Nanobody design against a CopY family transcriptional regulator

Target, a CopY family transcriptional regulator: MPTSATEATPAQTPPRHGYMTDKDRYLDRLKRIEGQVRGVHRMVADEQYCIDILTQVSALTRALQAVALGLLDDHLKHCVLEAAHAGGDDADAKIKEATDAINRLVRS

Starting nanobody (both chains are numbered sequentially): QVQLQESGGGLVQAGGSLRLSCVASGRTDGIALTVWFRQAPGKERKFVAAITILSTFYAESVKGRFTISRDNAKNTVHLQMNSLKPEDTAVYYCHSWTLETNEHYWGKGTQVTVSS

Co-folded model of the target and the binder:
Amino acid sequence: MPTSATEATPAQTPPRHGYMTDKDRYLDRLKRIEGQVRGVHRMVADEQYCIDILTQVSALTRALQAVALGLLDDHLKHCVLEAAHAGGDDADAKIKEATDAINRLVRS
Amino acid sequence: QVQLQESGGGLVQAGGSLRLSCVASGRTDGIALTVWFRQAPGKERKFVAAITILSTFYAESVKGRFTISRDNAKNTVHLQMNSLKPEDTAVYYCHSWTLETNEHYWGKGTQVTVSS
Repeated sequence: MPTSATEATPAQTPPRHGYMTDKDRYLDRLKRIEGQVRGVHRMVADEQYCIDILTQVSALTRALQAVALGLLDDHLKHCVLEAAHAGGDDADAKIKEATDAINRLVRS
Repeated sequence: QVQLQESGGGLVQAGGSLRLSCVASGRTDGIALTVWFRQAPGKERKFVAAITILSTFYAESVKGRFTISRDNAKNTVHLQMNSLKPEDTAVYYCHSWTLETNEHYWGKGTQVTVSS
């Protein structure tokens, strides 16, 4: 007869980096962007109407910007969660550490 | 330079509601993260809620009761606090971070007192 049914869930390791936990979602988005780039290449090679090409380039640019914004936000998400668990001055330090890392990447 | 001003604190009965505002002024266009902290007398400052570009986050003790939101037109972040409890009594501080300049700013705090 089982007497202890429930450790509620397996212990979760702390996340390392936000964007790594969402890898498949980002790969799917990037796969679509690859297709868009190949499409633009064909349109130029086929000498298609320039306004149609520019429209596709604009859409590609917005799609890539959305990926970048998502990566930034995912990283902030994980850092804020670490700060929430730390409490006190450690929470402040975790936020500063995360923001310094992000600023360094954005400025490079 | 950014200046943050909190408002909306006060005395409220347990079970009641308050809405805090954090108004940012100055060169606010680079703010990418705003955090509410609170500090009860003699206690460490604690995380309450945060809002990033796309997402919101809450301490477990306030999840379901508090809502953080942003009004970009007014450069204001709000904290809606419902179902208040005496343990929510604290000075609430607004903190913001500017992405491009990597600067951190704090408001002076607003007192919230929840009586039983």

All structures and binding outcomes here come from computer predictions, and none has been measured.

1. What does Trp97→Val + Leu99→Phe + Asn102→Val, all in the binder's CDR3, do to the starting design? Result: Computed binding goes down. Neither the start nor this variant can be placed reliably on the target, so there are no contacts to explain the drop. The starting design remains the baseline, the best design so far, on which the next variant is built.

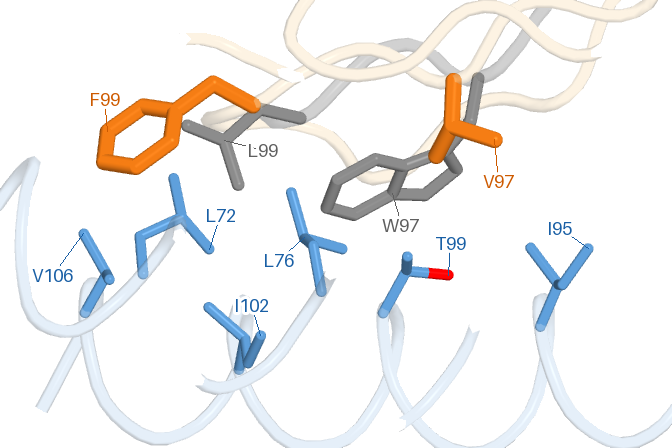
Trp97→Val and Leu99→Phe near target Leu72, Leu76, Thr99 and Ile102, with old side chains in gray, new ones in orange and target residues in blue. Dashes in these pictures mark polar contacts in a single prediction; a bond that most other predictions lack is treated as absent in the text.

2. How does the binder respond to Phe57→Arg in CDR2? Result: Computed binding stays about level. Exchanging an aromatic ring for a long, positively charged side chain still leaves the nanobody without a well-defined position on the target. The mutation is not kept.

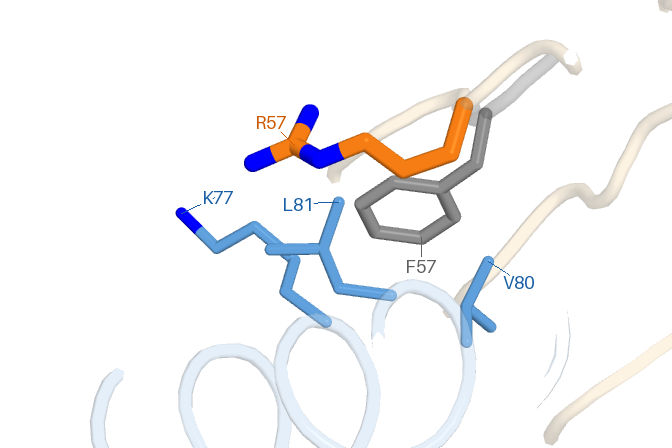
Phe57→Arg with target Lys77, Val80 and Leu81.

3. What happens with Val35→Phe + Phe57→Arg, in CDR1 and CDR2? Result: The pair is predicted to boost binding and becomes the baseline. The nanobody now takes up a clear position, with its Phe35 against target Val80, Ala83 and Ile95. Binder Arg57 lies along target Lys77 and Val80, despite sharing the lysine's positive charge. Since Arg57 alone makes little difference, Phe35 appears to be the deciding addition, probably because its ring fills a hydrophobic space that valine cannot. Whether it needs Arg57 to do so is untested.

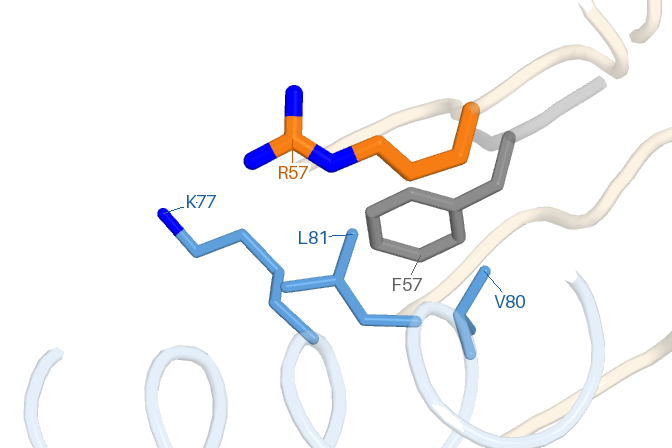
Phe57→Arg beside target Lys77, Val80 and Leu81.

4. What is the effect of Ala32→Val in CDR1? Result: The modelled interface improves. Binder Ala32 only grazes target Leu76, whereas valine rests properly against it. The added methyl groups likely close a small gap between nonpolar surfaces, with no polar atom to bury. Val32 is carried forward.

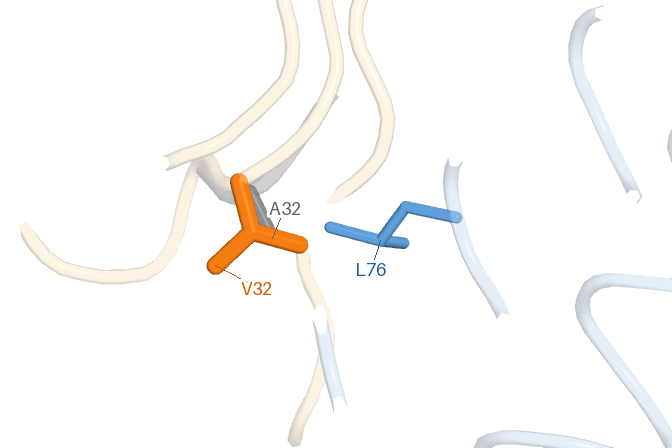
Ala32→Val next to target Leu76.

5. How does Ala50→Asn in CDR2 fare? Result: Computed binding goes down sharply. In the baseline, the methyl group of binder Ala50 sits against target Val80, and with asparagine the docking becomes uncertain. A larger, polar amide is plausibly a poor fit against a valine side chain, which offers it no hydrogen-bond partner. Ala50 stays.

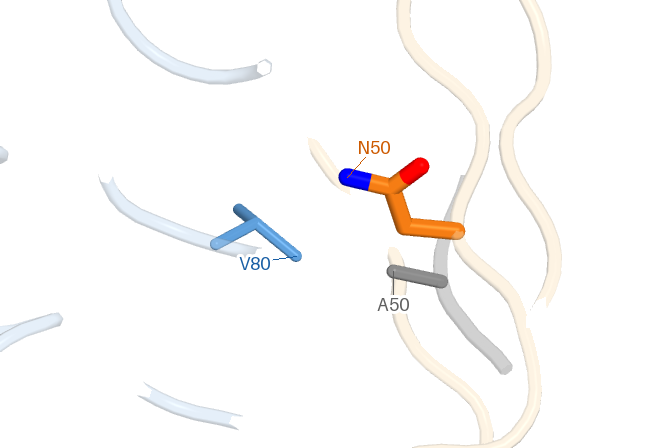
Ala50→Asn next to target Val80.

6. What follows from Tyr58→Ala in CDR2? Result: The predicted effect is positive, and Ala58 joins the baseline. Neither side chain makes lasting contact with the target, but new contacts appear elsewhere: binder Glu44 meets target Gly88, and binder Thr52 meets target Lys77. The benefit therefore seems indirect. Removing the bulky ring may let the nanobody settle differently, although the contacts do not show how.

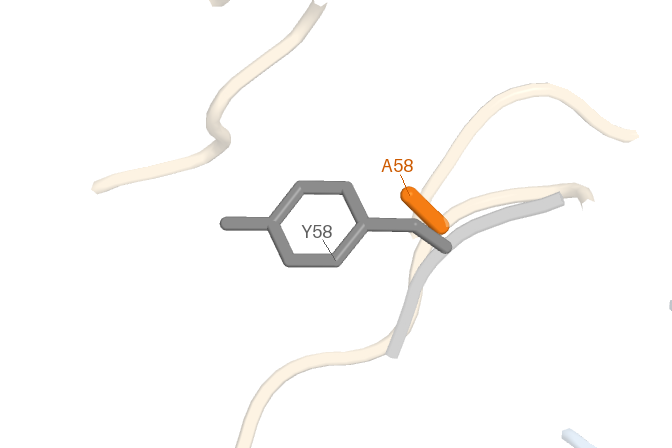
Tyr58→Ala, with no target residue near enough to be drawn.

7. What does Phe35→Arg + Thr52→Ser + Leu54→Asn do across CDR1 and CDR2? Result: The modelled interface deteriorates severely, and the baseline stands. Before the change, binder Phe35 covers target Val80, Ala83 and Ile95, while binder Thr52 hydrogen-bonds to target Asp73 and leans on Leu76 and Lys77. Binder Leu54 touches target Leu69 and Asp73, also bonding to the latter through its backbone. The variant has no dependable placement. Putting a charge into the hydrophobic patch is a likely cost, but the other mutations also remove nonpolar surface, so none can be singled out.

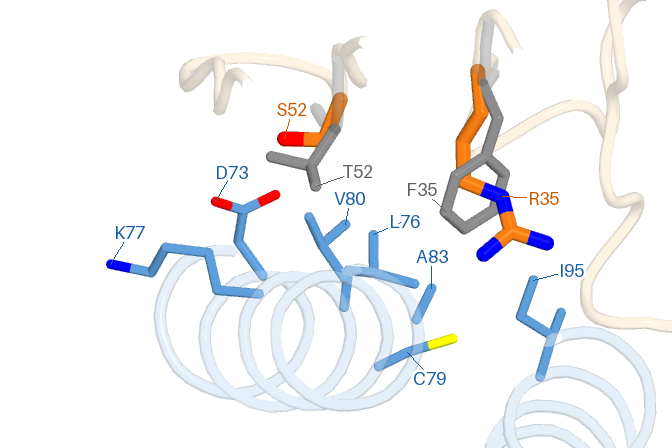
Thr52→Ser and Phe35→Arg, overlaid on the earlier design's pose, with target Asp73, Leu76, Lys77, Val80, Ala83 and Ile95.

8. What comes of Asn102→Leu in CDR3? Result: This mutation is predicted to diminish binding greatly and is set aside. Binder Asn102 hydrogen-bonds to target Asp100 and lies against target Asn103. A leucine side chain cannot make that bond, and the complex loses its defined arrangement. The polar contact may help to hold CDR3 in place in this baseline.

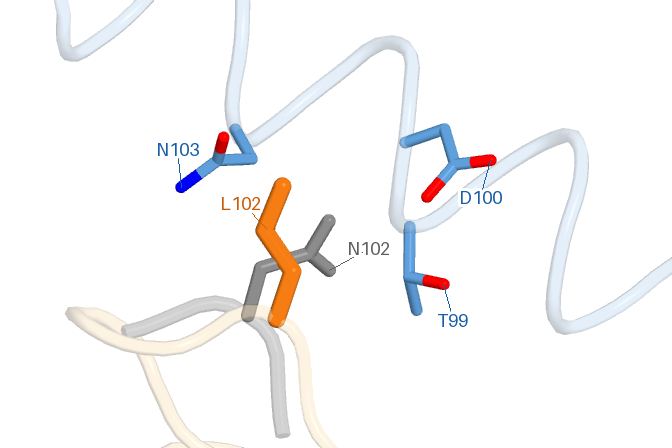
Asn102→Leu, overlaid on the earlier design's pose, with target Thr99, Asp100 and Asn103.

9. How does Trp97→Tyr, an exchange of aromatic rings in CDR3, compare with the baseline? Result: Computed binding goes down. Binder Trp97 spans target Leu76, Thr99 and Ile102, while tyrosine reaches only Thr99, touching it and hydrogen-bonding to its backbone. Binder Leu33 gains contact with target Leu76, but hydrogen bonds are lost from binder Glu44 to target Gly88 and from the backbone of binder Glu100 to target Asn103. In this setting, the gains apparently fail to offset the reduced coverage and lost bonds. The baseline is unchanged.

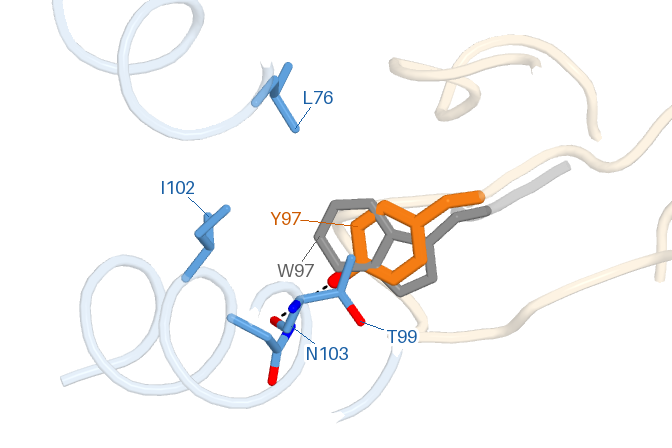
Trp97→Tyr among target Leu76, Thr99, Ile102 and Asn103.

10. What is the outcome of Thr52→Leu + Leu54→Gly in CDR2? Result: The predicted effect is strongly negative, and neither mutation is kept. No trustworthy docking emerges. Leucine at binder position 52 lacks the hydroxyl that bonds to target Asp73, and glycine at 54 has no side chain to lay against target Leu69 and Asp73. Glycine may also loosen a loop whose backbone bonds to that aspartate. Either mutation, or both, could be responsible.

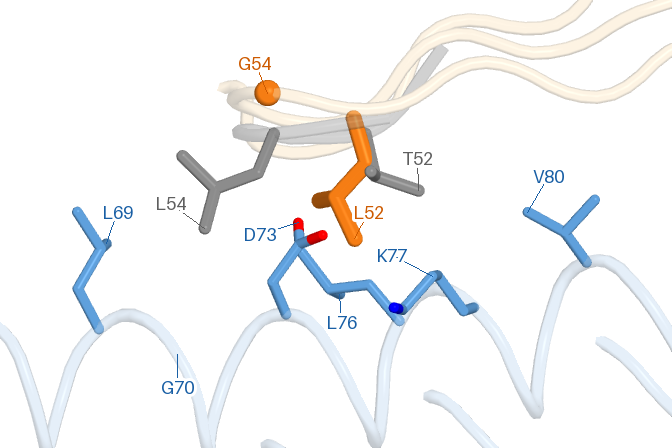
Thr52→Leu and Leu54→Gly, overlaid on the earlier design's pose, with target Leu69, Asp73, Leu76 and Lys77.

11. What about Thr52→Ser + Ser55→Arg in the same loop? Result: Computed binding goes down steeply, so the baseline holds. Binder Ser52 keeps the hydrogen bond to target Asp73 but lacks threonine's contact with Leu76 and Lys77. Where binder Ser55 rests on target Lys77, arginine forms salt bridges with target Asp73 and Asp74 while bringing its positive charge near that lysine. The backbone bond from binder Glu100 to target Asn103 also disappears. Lost packing and charge repulsion may together outweigh the new salt bridges.

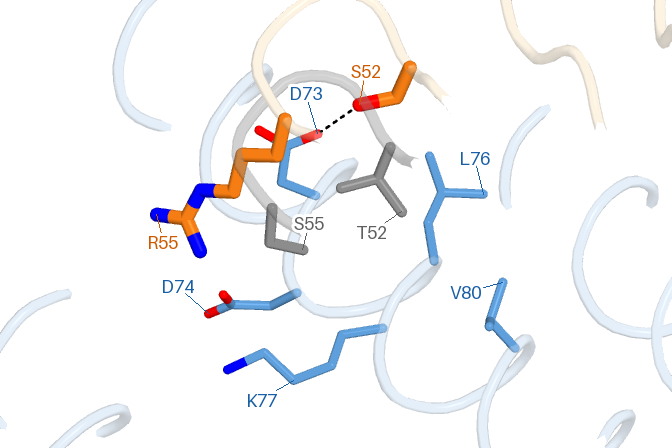
Ser55→Arg and Thr52→Ser with target Asp73, Asp74, Leu76 and Lys77.

12. How does the design take Leu33→Trp + Phe35→Tyr + Ser55→Met, in CDR1 and CDR2? Result: The combination is predicted to diminish binding severely and is dropped. In the baseline, binder Leu33 just brushes target Cys79, Val80 and Thr99, binder Phe35 occupies the patch around target Val80, and binder Ser55 meets target Lys77. Every replacement is larger, and the nanobody no longer finds a clear position. Crowding or a buried tyrosine hydroxyl could explain this, but the variant does not separate them.

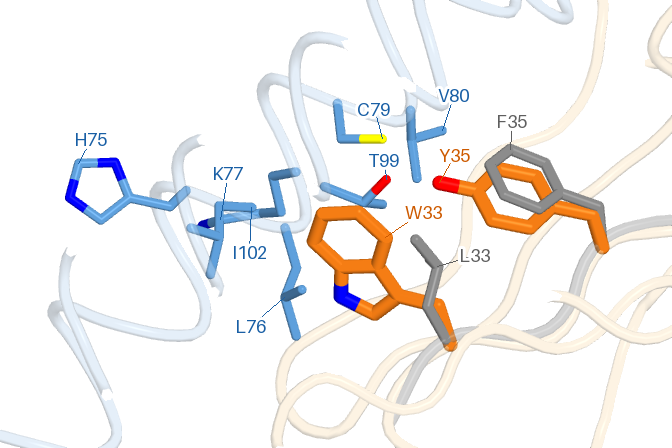
Leu33→Trp and Phe35→Tyr, overlaid on the earlier design's pose, with target Leu76, Cys79, Val80 and Thr99.

13. What does Leu33→Ile in CDR1 do on its own? Result: The modelled interface deteriorates greatly. Binder Ile33 sits against target Leu76 and Cys79, in place of leucine's faint contacts with Cys79, Val80 and Thr99, while binder Thr52 loses touch with target Lys77. These changes do not readily explain so large a drop. Branching next to the backbone may disturb the local fit. Leu33 is retained.

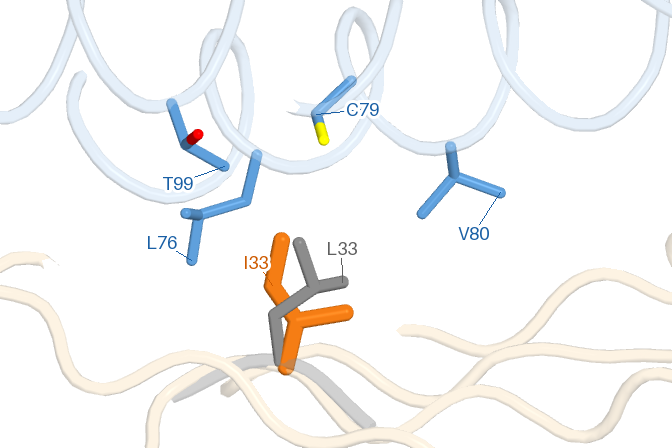
Leu33→Ile with target Leu76, Cys79, Val80 and Thr99.

14. What happens when Phe35→Val + Arg57→Phe + Ala58→Tyr restores the starting residues at these positions? Result: Computed binding goes far down, and the baseline stays. Binder Phe35 on target Val80, Ala83 and Ile95, and binder Arg57, by now on target Val80 and Leu81, give way to a complex with no reliable arrangement. Only Val32 distinguishes this variant from the start, so it is evidently not enough to anchor the nanobody.

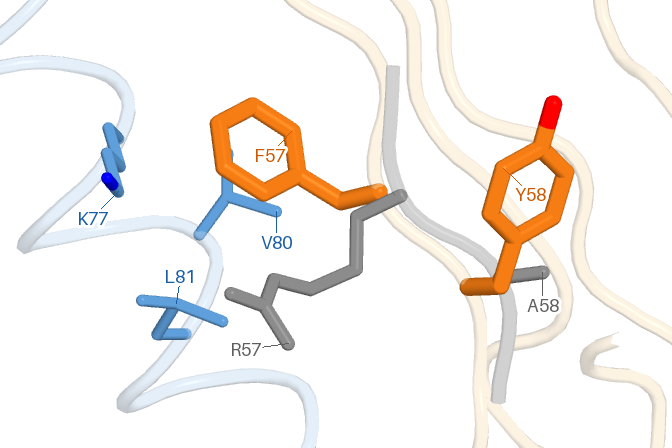
Arg57→Phe and Ala58→Tyr with target Lys77, Val80 and Leu81.

15. What is the effect of Thr28→Ile + Trp97→Tyr + Asn102→Leu, in CDR1 and CDR3? Result: Computed binding goes up, and all three mutations enter the baseline. Binder Tyr97 retains tryptophan's contact with target Thr99 and Ile102 and adds a hydrogen bond to Asn103, while binder Leu33 takes up contact with target Leu76. Binder Leu102 gives up the bond to target Asp100 but extends over Asn103, Val106 and Arg107. Binder Arg45 gains a bond to the backbone of target Gly88 as Glu44 loses its own, and binder Leu99 lets go of target Leu72 and Asn103. Tyr97 and Leu102 are each unfavorable alone, so they may support each other in an adjusted CDR3. Position 28 has no stable target contact before or after, but an indirect role for Ile28 cannot be excluded.

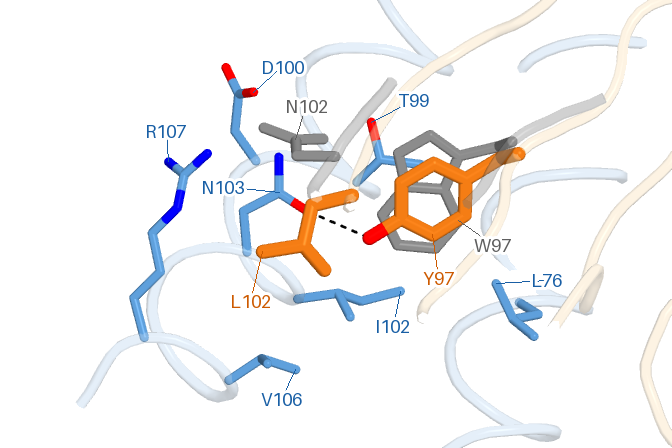
Trp97→Tyr and Asn102→Leu with target Thr99, Asp100, Ile102, Asn103, Val106 and Arg107.

16. How does Tyr97→Thr in CDR3 turn out? Result: The predicted effect is heavily negative, and Tyr97 stays. Threonine still touches target Thr99 but loses the contact with Ile102 and the hydrogen bond to Asn103. In the binder's framework, Phe37 moves from target Ile95 to Ala91, and Glu44 and Arg45 lose contacts with target Gly88. A hydroxyl alone seems insufficient without the reach and surface of the ring.

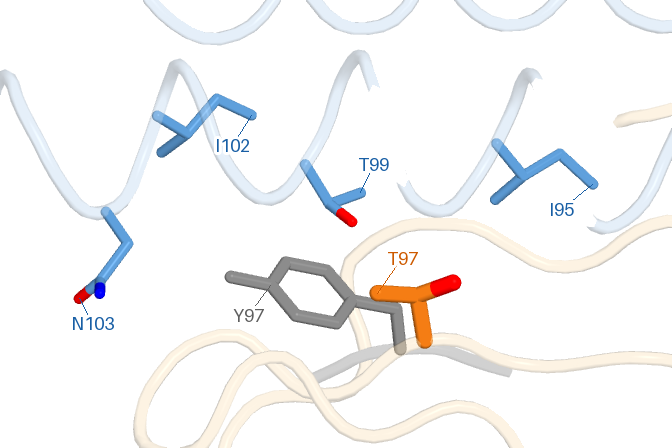
Tyr97→Thr with target Ile95, Thr99, Ile102 and Asn103.

17. What follows from Thr52→Asp in CDR2? Result: It is predicted to diminish binding drastically and is not adopted. Binder Thr52 bonds to target Asp73 and nestles against Leu76 and Lys77, whereas the variant cannot be docked with any certainty. Aspartate would set a negative charge beside Asp73 and remove threonine's methyl group, probably spoiling both the polar and the nonpolar fit.

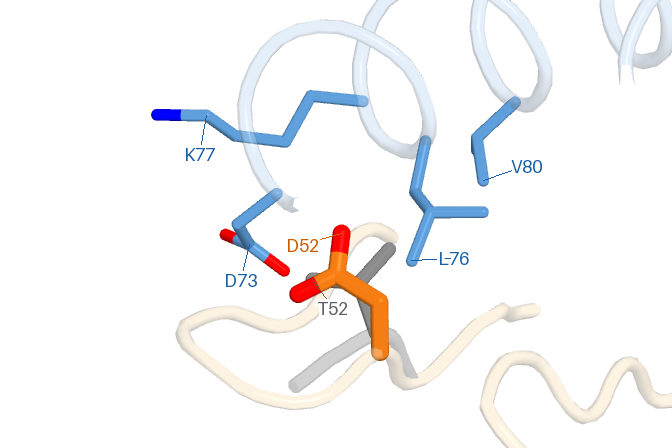
Thr52→Asp, overlaid on the earlier design's pose, with target Asp73, Leu76, Lys77 and Val80.

18. What does Ile53→Ser + Arg57→Asn + His95→Leu do in CDR2 and the framework? Result: The modelled interface deteriorates sharply, leaving the baseline in place. Beforehand, binder Ile53 fits among target Leu69, Leu72, Asp73 and Leu76, with its backbone bonded to Asp73. Binder Arg57 lies on target Val80 and Leu81, and binder His95 on target Ile95. Afterwards the placement is unresolved. Shorter side chains at 53 and 57 probably surrender much of this packing, though the share of each mutation is unknown.

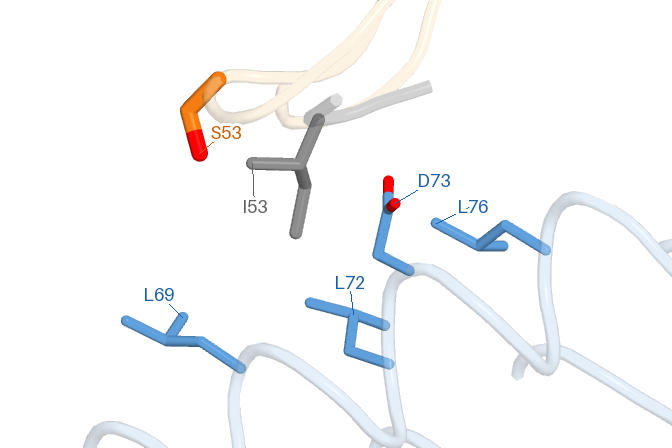
Ile53→Ser with target Leu69, Leu72, Asp73 and Leu76.

19. How does Tyr97→Arg + Leu102→Phe in CDR3 fare? Result: Computed binding goes down by a wide margin, and the pair is discarded. The nanobody shifts on the target. Binder residue 97 leaves target Thr99, Ile102 and Asn103 to form salt bridges with Asp90 and Asp92, bond to the Gly88 backbone and touch Ile95. Binder residue 102 moves from target Asn103, Val106 and Arg107 to Ile95, Lys96 and Thr99. Binder Phe35 and Phe37 both lose target Ile95, with Phe37 now against Gly87 and Gly88. The new charge pairs may draw the binder away from a better hydrophobic fit, but neither mutation is tested alone.

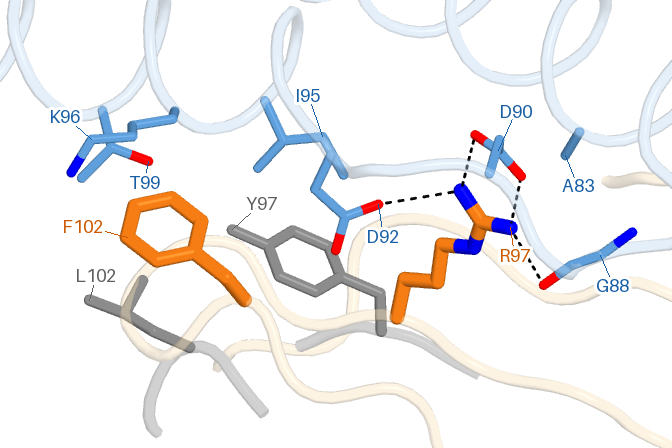
Tyr97→Arg and Leu102→Phe, with the old binder overlaid on the new pose, near target Gly88, Asp90, Asp92, Ile95, Lys96 and Thr99.

The best design overall is variant 15, which carries Thr28→Ile + Ala32→Val + Val35→Phe + Phe57→Arg + Tyr58→Ala + Trp97→Tyr + Asn102→Leu. Its predicted binding is far better than that of the start, and its interface is modelled with confidence.

Final sequence: QVQLQESGGGLVQAGGSLRLSCVASGRIDGIVLTFWFRQAPGKERKFVAAITILSTRAAESVKGRFTISRDNAKNTVHLQMNSLKPEDTAVYYCHSYTLETLEHYWGKGTQVTVSS

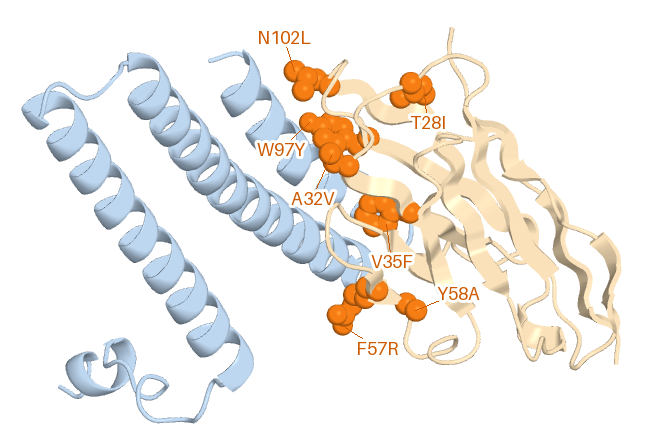
The whole final complex, with the target in pale blue, the binder in pale orange and side chains that differ from the start as orange spheres.

For this target, the predictions favor a binder that covers a largely hydrophobic helical surface with closely fitted side chains. Binder Phe35 sits on target Val80, Ala83 and Ile95, supported by framework Phe37, Phe47 and His95. Binder Val32, Leu33 and Ile53 gather around target Leu76, while small Ala50 and long Arg57 meet target Val80. Alanine is preferred to tyrosine at binder position 58, apparently indirectly.

The favored polar contacts flank this core. Target Asp73 takes hydrogen bonds from binder Thr52 and the backbone of Ile53 and Leu54, and binder Arg45 engages target Gly88 and Asp92. In CDR3, the models prefer an aromatic residue at 97, facing target Thr99 and Ile102. Binder Tyr97 and Leu102 are favored when introduced together with Ile28, but neither is favored singly.

The predictions disfavor asparagine at binder position 50, aspartate at 52, isoleucine at 33 and threonine at 97, along with combinations that replace Phe35 or trim the nonpolar side chains of CDR2. Variants that gain salt bridges while losing hydrophobic contact are also predicted to bind much less well.